User: The target is bacterial 3-deoxy-manno-octulosonate cytidylyltransferase.

Target sequence: MKIIGLIPVRLSSKRLKHKALLKIKNLPMIVHTYRRAKMSRLLDDVIVCIESKKIEKELKKFNVKYIFTSKKHINGTERIAEAAKKIKADIFIDIQGDEPLIDPKNIDSLIKFHKKK

Starting antibody Fv: VH: DVQLQESGPSLVKPSQTLSLTCSVTGDSNEFFLVSWIRKFPGNRLEYMGYVGDYIPGYYNPSLKSRISITRDTSKNQYYLDLNSVTTEDTATYYCANDFMDYWGQGTLVTVSA VL: DIVLTQSPATLSVTPGNSVSLSCRASQSVYYGVHWYQQKSHESPRLLIKAEGTQQSGIPSRFSGSGSGTDFTLSINSVETEDFGMYFCQQMITFPYTFGGGTKLEIK

Predicted structure:
């Protein structure tokens, strides 16, 4: 069973500084979220869904896996659905990109609960 | 399991282009990155750059303009090109997967006249 | 670039004793460092991942600790198969960098 965490960048904007790119202790907020999600024992991988080259340029600096999704998506759910077409997995876990203190144990608990059903 | 193997010339003359291939076999995920790393005489390791299935090549600034890392989508092969080599580029070259838990065997490349 | 300084450069030990290998970073490496073992004529072997997890199949005598700028690889009861080079690596901020290594050798 392959379980992938997907982290959409929720705000499509013409602005240069996106909230998810604000730095906390020298790392963008999205990188903290990504790294804490990677601490999950049950996720096989974590991938960020992005829409612009400007976001890509910033993420390349920080060892983050990402995939492009269409700028036309209204919300993160649509962006995740597009990403899921490119990534083969049995389960996708939706992770909000602005949770730099996300607890990986909560991710694992959700996965365990889902499997018992 | 994933297996990586480097191939290419073991001897290259100064000013030429060093070209290496990383062949990947076994059960890899669809979202795969390949890293290139080299080990100089004296045990110094240098991370050269990476390329992925959906991520274009990204390179160590120390190698700027000399390095290209690419892939062939049909062959599950990843390529390193290093231009204008000097004797300082003599090293053992490795490719590795995205998690850095699978490495190729390494290939020694000597740059000499 | 983040510079990783490993000490000591060489560590001589009698099998059965325990050792600690140091890796110090020039800047904070918030989520830690990878640790690798490399024996002669072999490729590096990942022992400890940065986010604090031991690689599957790695003997429990290897453990990593530390945070911020100071990181330690501990080897409890060194075995003869453990002799070789050990490297730390930060893989958080590009360009990724390795330490200069510690050679673990038999006393």
């Amino acid at each position: 069973m392959k379980i992938i965490g997907l982290i959409p960048v929720r705000l499509s904007s013409k602005r240069l500084k996106h909230k998810a790119l604000l730095k906390i202790k020298n790392l963008p907020m999205i990188v903290h979220t990504y790294r804490r999600a990677k601490m999950s024992r049950l996720l096989d991988d974590v991938i960020v869904c992005i829409e612009s080259k400007k976001i890509e340029k910033e993420l390349k600096k920080f060892n983050v896996k990402y995939i492009f999704t269409s700028k036309k998506h209204i919300n993160g759910t649509e962006r995740i659905a597009e990403a899921a077409k490119k990534i083969k997995a049995d389960i996708f876990i939706d992770i909000q990109g602005d949770e730099p203190l996300i607890d990986p144990k909560n991710i694992d608990s959700l996965i365990k609960f889902h499997k018992k059903k | 399991d994933v297996q990586l193997q480097e191939s290419g010339p073991s001897l290259v003359k100064p000013s030429q282009t060093l070209s290496l291939t990383c062949s990947v076999t076994g059960d890899s995920n669809e979202f795969f990155l390949v890293s290139w790393i080299r080990k100089f005489p004296g045990n110094r390791l240098e991370y050269m750059g990476y390329v992925g299935d959906y991520i274009p090549g990204y390179y160590n600034p120390s190698l700027k303009s000399r390095i290209s890392i690419t892939r062939d989508t049909s062959k599950n092969q990843y390529y390193l090109d290093l231009n204008s080599v000097t004797t300082e580029d003599t090293a053992t070259y490795y490719c590795a997967n995205d998690f850095m838990d699978y490495w190729g065997q390494g290939t020694l490349v000597t740059v000499s006249a | 670039d983040i510079v990783l300084t490993q000490s000591p450069a060489t560590l001589s030990v009698t099998p059965g004793n325990s050792v600690s290998l140091s890796c110090r970073a020039s800047q904070s490496v918030y989520y830690g460092v990878h640790w690798y073992q490399q024996k002669s004529h072999e490729s590096p072997r990942l022992l400890i991942k940065a986010e604090g997890t031991q690689q599957s199949g790695i003997p429990s005598r290897f453990s990593g600790s530390g945070s911020g700028t100071d990181f330690t690889l501990s080897i409890n009861s060194v075995e003869t198969e453990d002799f070789g080079m050990y490297f730390c690596q930060q893989m958080i901020t590009f360009p990724y960098t390795f330490g200069g290594g510690t050679k673990l050798e038999i006393k």

Model: All structures and outcomes here are a model's predictions, plausible but unverified by measurement.

User: Does aspartate in place of L:Tyr31 make this a better binder?

Model: No, a worse one is predicted. (H: and L: mark the antibody's heavy and light chains, each numbered sequentially; unprefixed residues are the target's.) This CDR-L1 tyrosine lies against Leu27, His32, Arg35, Arg36 and Met39, hydrogen-bonding to His32. Aspartate trades all that for a salt bridge to Lys25, and the binder shifts, breaking salt bridges to Lys65 and Arg35. The new charge apparently cannot make up for the ring's broad coverage.

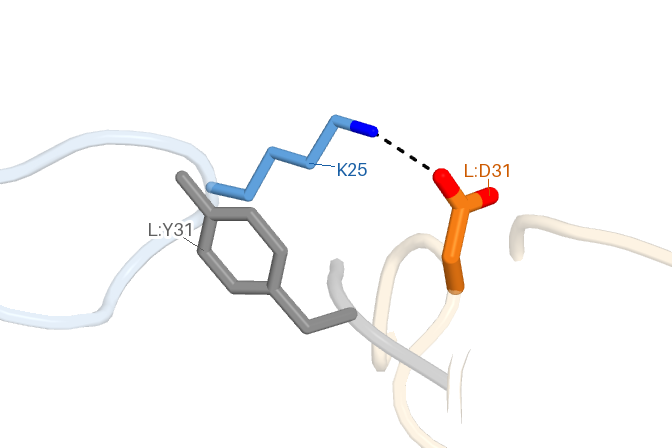
Aspartate in place of L:Tyr31 near Lys25, with the old side chain gray, the new orange and target residues blue. Only one of the repeated predictions is pictured each time, with dashes for its possible hydrogen bonds; some don't hold up in repeat predictions, and the text doesn't count them.

User: Is tryptophan in place of each of H:Tyr50, H:Asp98 and L:Glu51 favourable for binding?

Model: No, it is predicted to be very unfavourable. The originals provide a hydrogen bond to Lys60's backbone and salt bridges to Lys65 and Arg35, respectively. With three bulky, uncharged rings, no reliable binding arrangement emerges, though no single swap can be blamed.

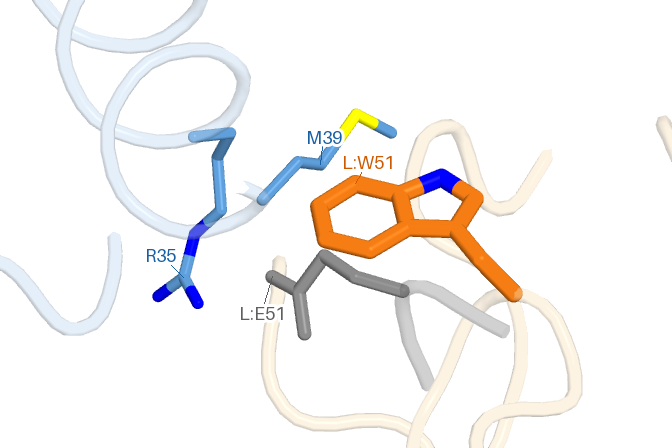
Tryptophan in place of L:Glu51, overlaid on the earlier pose beside Arg35 and Met39.

User: I'm thinking about phenylalanine in place of H:Leu33, serine in place of H:Pro56 and leucine in place of L:Tyr96. Worth it?

Model: Probably, yes. A gain in binding is predicted, making this the running best. H:Phe33 in CDR-H1 reaches Lys65, where leucine had no lasting contact. H:Ser56 in CDR-H2 hydrogen-bonds to Tyr66, whereas proline rested on Glu56. L:Leu96 still touches Asn63 but loses tyrosine's hydrogen bond. Nearby, CDR-L3 gains backbone bonds to Arg35 and Asn63, while CDR-H2 loses contacts with Lys60. The swaps' individual shares are unclear.

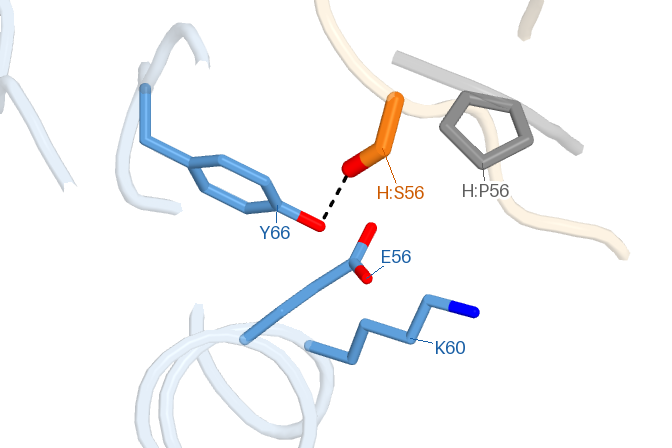
Serine in place of H:Pro56, with Glu56, Lys60 and Tyr66.

User: Does leucine in place of H:Asp98 enhance affinity over the running best?

Model: No, predicted affinity is greatly diminished. This CDR-H3 aspartate pairs with Lys65, despite the like charge of nearby Asp45. Leucine cannot form that salt bridge, and the binder docks differently, setting it against Ile24 and Leu101. The charge pair probably helps fix the orientation.

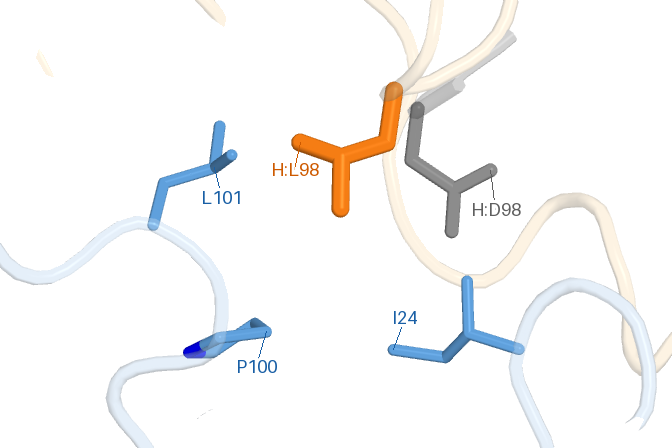
Leucine in place of H:Asp98 near Ile24, Pro100 and Leu101, with the old binder overlaid on the new pose.

User: How would you describe the impact of threonine in place of H:Phe32 and L:Ile92, asparagine in place of L:Tyr31 and serine in place of L:Thr93?

Model: Strongly negative, by prediction. H:Phe32 covers Asp45, Ile47, Lys65 and Ile87, while L:Ile92 and L:Tyr31 share Leu27 and Arg35; L:Thr93 contributes little contact. The model cannot place the variant confidently, plausibly because small polar side chains strip packing from both chains at once.

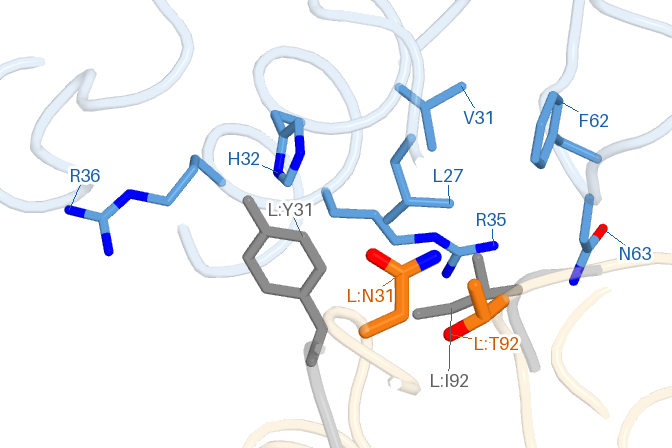
Asparagine in place of L:Tyr31 and threonine in place of L:Ile92, overlaid on the earlier pose near Leu27, His32 and Arg35.

User: What does valine in place of L:Tyr31 do to binding?

Model: It sharply weakens predicted binding, leaving no dependable pose. Valine lacks tyrosine's reach across Leu27, Arg35 and Arg36 and cannot replace its hydrogen bond to His32, so hydrophobicity alone seems insufficient.

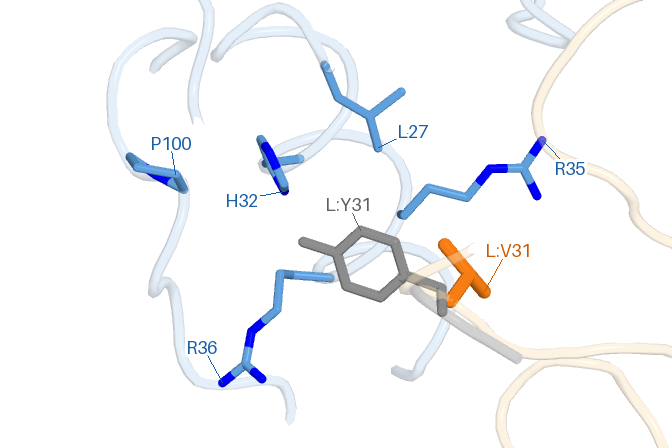
Valine in place of L:Tyr31, overlaid on the earlier pose near Leu27, His32, Arg35 and Arg36.

User: Do isoleucine in place of H:Phe33, lysine in place of L:Tyr30 and valine in place of L:Ile92 make a better binder?

Model: No, a much worse one is predicted, with no settled placement. The swaps remove the ring against Lys65, shorten the side chain on Leu27 and Arg35, and put a positive charge where L:Tyr30 meets Lys25, Leu27 and His32. Lost packing and repulsion could both contribute.

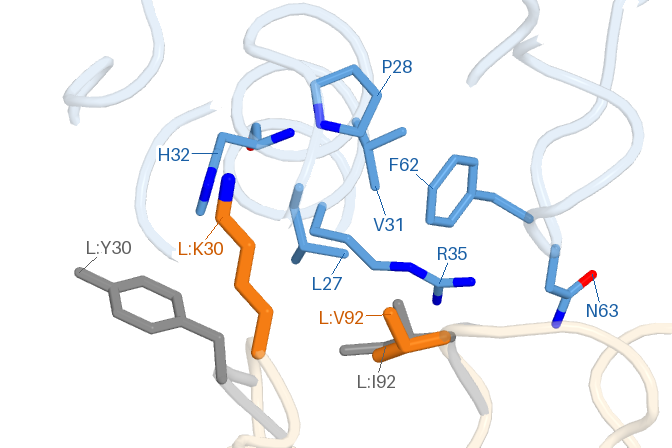
Valine in place of L:Ile92 and lysine in place of L:Tyr30, overlaid on the earlier pose near Leu27, His32 and Arg35.

User: Could you say whether glutamine in place of L:Thr93 is favourable?

Model: It is predicted to be neutral, so the running best stands. In CDR-L3, threonine only grazes Lys61 and Phe62. The longer glutamine rests against Phe62, but that contact seems to add little.

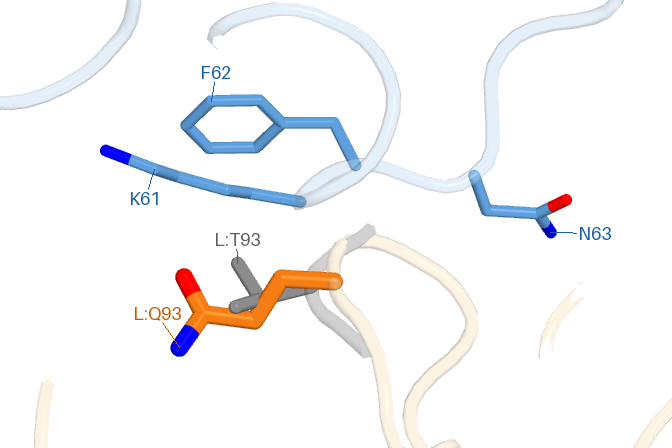
Glutamine in place of L:Thr93, with Lys61, Phe62 and Asn63.

User: What about glutamate in place of H:Tyr54, leucine in place of L:Tyr31 and glutamine in place of L:Phe94? Worth it?

Model: Probably not; binding is predicted to fall steeply. Three rings disappear: H:Tyr54 from Ile67, L:Tyr31 from the patch around His32, and L:Phe94 from Lys61, Phe62 and Asn63. No convincing pose remains, and the swaps' effects cannot be separated.

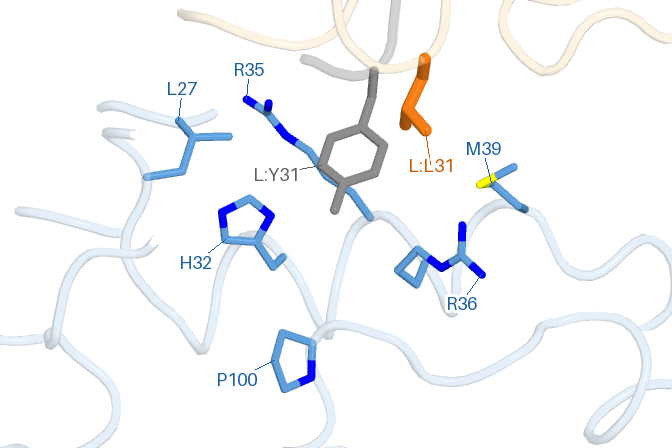
Leucine in place of L:Tyr31, with Leu27, His32, Arg35, Arg36 and Met39.

User: Does asparagine in place of L:Met91 enhance affinity?

Model: Yes, predicted affinity is enhanced, and this becomes the running best. This CDR-L3 position keeps its backbone hydrogen bonds to Arg35 and Asn63, and the new amide adds a side-chain bond to Arg35. That likely explains the gain, since an amide oxygen accepts hydrogen bonds far better than methionine's sulfur. Neighbouring L:Ile92 also reaches Val31.

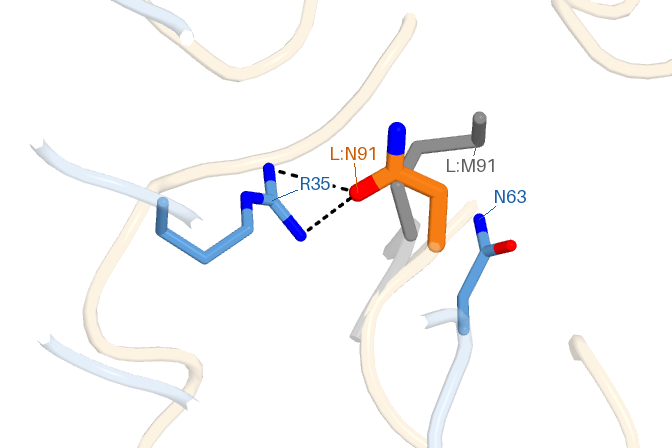
Asparagine in place of L:Met91, with Arg35 and Asn63.

User: What is the impact of proline in place of H:Gly57, isoleucine in place of L:Thr53, and glutamine in place of both L:Phe94 and L:Leu96?

Model: Positive, the model predicts, so all four carry forward. Where glycine only brushed Lys60, H:Pro57's backbone hydrogen-bonds to it, as H:Tyr50 and H:Ser56 now do too. L:Ile53 in CDR-L2 finds a hydrophobic partner in Met39, which threonine did not hold. L:Gln94 gives up Phe62 but keeps the backbone bond to Lys61 and adds a bond to Asn63. Position L:96 stays marginal, and L:Ile92 loses Val31 and its Asn63 bond. The credit belongs to the set.

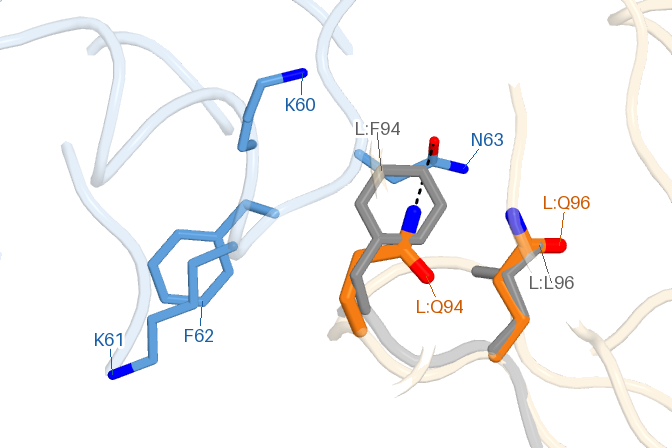
Glutamine in place of L:Phe94 and L:Leu96, with Lys60, Lys61, Phe62 and Asn63.

User: What does glycine in place of H:Tyr50 do to binding?

Model: It weakens predicted binding. The CDR-H2 tyrosine's hydrogen bond to Lys60 vanishes, and H:Phe32 and H:Phe33 slip off Lys65 as H:Phe31 moves in. The ring may therefore also support neighbouring CDR-H1.

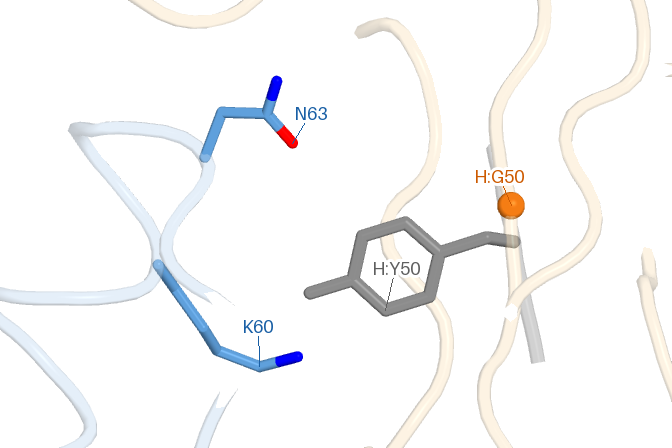
Glycine in place of H:Tyr50, with Lys60 and Asn63.

User: Do glutamine in place of both H:Glu30 and L:Tyr31, and leucine in place of L:Ile92, make a better binder?

Model: No, it is predicted to be no different, and the running best stays. L:Gln31 leaves Leu27, His32 and Arg36 but touches Met39 and hydrogen-bonds to Arg35's side chain and backbone. Its length and polarity may compensate where aspartate and valine could not. L:Leu92 keeps isoleucine's partners, Leu27 and Arg35, and position H:30 still only skims Lys2.

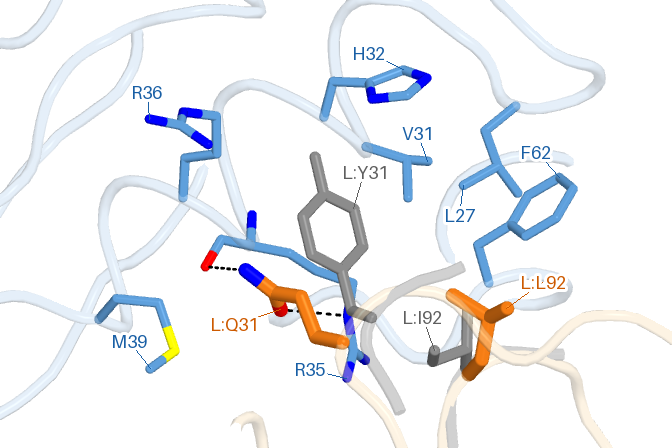
Glutamine in place of L:Tyr31 and leucine in place of L:Ile92, near Leu27, His32, Arg35 and Met39.

User: Is isoleucine in place of H:Pro57 a favourable change?

Model: No, it is predicted to be unfavourable. Isoleucine makes no lasting target contact, and both this position and H:Tyr50 lose their hydrogen bonds to Lys60. Proline's rigid ring probably holds CDR-H2 in a shape that suits that lysine.

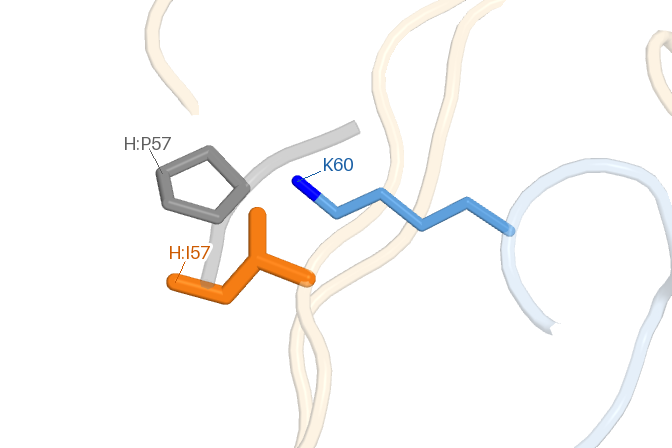
Isoleucine in place of H:Pro57, with Lys60.

User: I'm thinking about tryptophan in place of H:Phe32. Worth it?

Model: Not for binding; no real change is expected, so it is not kept. The larger CDR-H1 ring retains Ile47 and Lys65, adds Tyr66, Ile67 and Ile87, and hydrogen-bonds to Tyr66's backbone. These contacts do not explain the lack of gain.

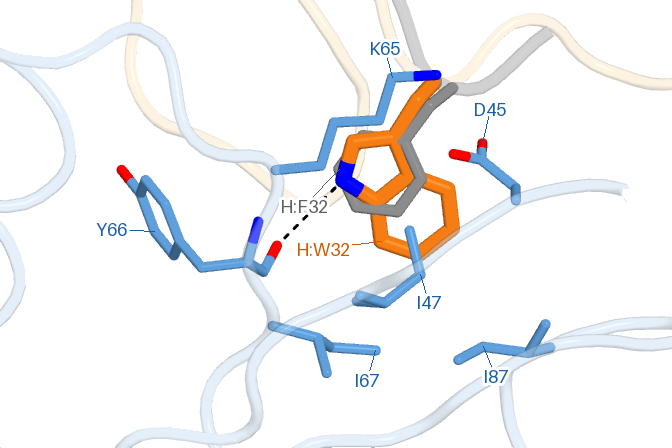
Tryptophan in place of H:Phe32, with Ile47, Lys65, Tyr66, Ile67 and Ile87.

User: Which design is best overall, and what does this target want?

Model: The best carries H:Phe33, H:Ser56, H:Pro57, L:Ile53, L:Asn91, L:Gln94 and L:Gln96, and is predicted to bind far better than the start.

Its sequence: VH: DVQLQESGPSLVKPSQTLSLTCSVTGDSNEFFFVSWIRKFPGNRLEYMGYVGDYISPYYNPSLKSRISITRDTSKNQYYLDLNSVTTEDTATYYCANDFMDYWGQGTLVTVSA VL: DIVLTQSPATLSVTPGNSVSLSCRASQSVYYGVHWYQQKSHESPRLLIKAEGIQQSGIPSRFSGSGSGTDFTLSINSVETEDFGMYFCQQNITQPQTFGGGTKLEIK

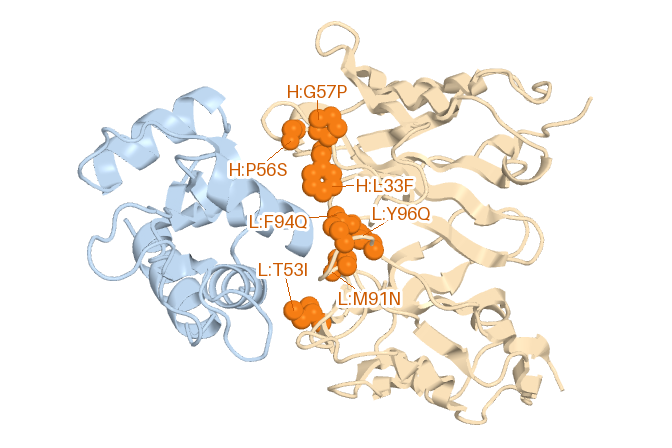
The final complex, with the target pale blue, the binder pale orange and side chains that differ from the start as orange spheres.

On the heavy chain, the predictions favor an acidic H:Asp98 opposite Lys65, with aromatic rings at H:32 and H:33 against Ile47 and Lys65. Lys60 suits hydrogen bonds from H:Tyr50, H:Ser56 and the backbone of a rigid H:Pro57.

On the light chain, they favor tyrosines at L:30 and L:31 over Leu27 and His32, though glutamine at L:31 is tolerated in combination. Amides at L:91 and L:94 suit Arg35 and Asn63, while aliphatic side chains at L:92 and L:53 suit Leu27 and Met39.

They argue against short side chains at L:31, a hydrophobic replacement for H:Asp98, removing H:Tyr50 or H:Pro57, and stripping several packing residues together. Extra contact alone, as at L:93 or H:32, brings no predicted gain.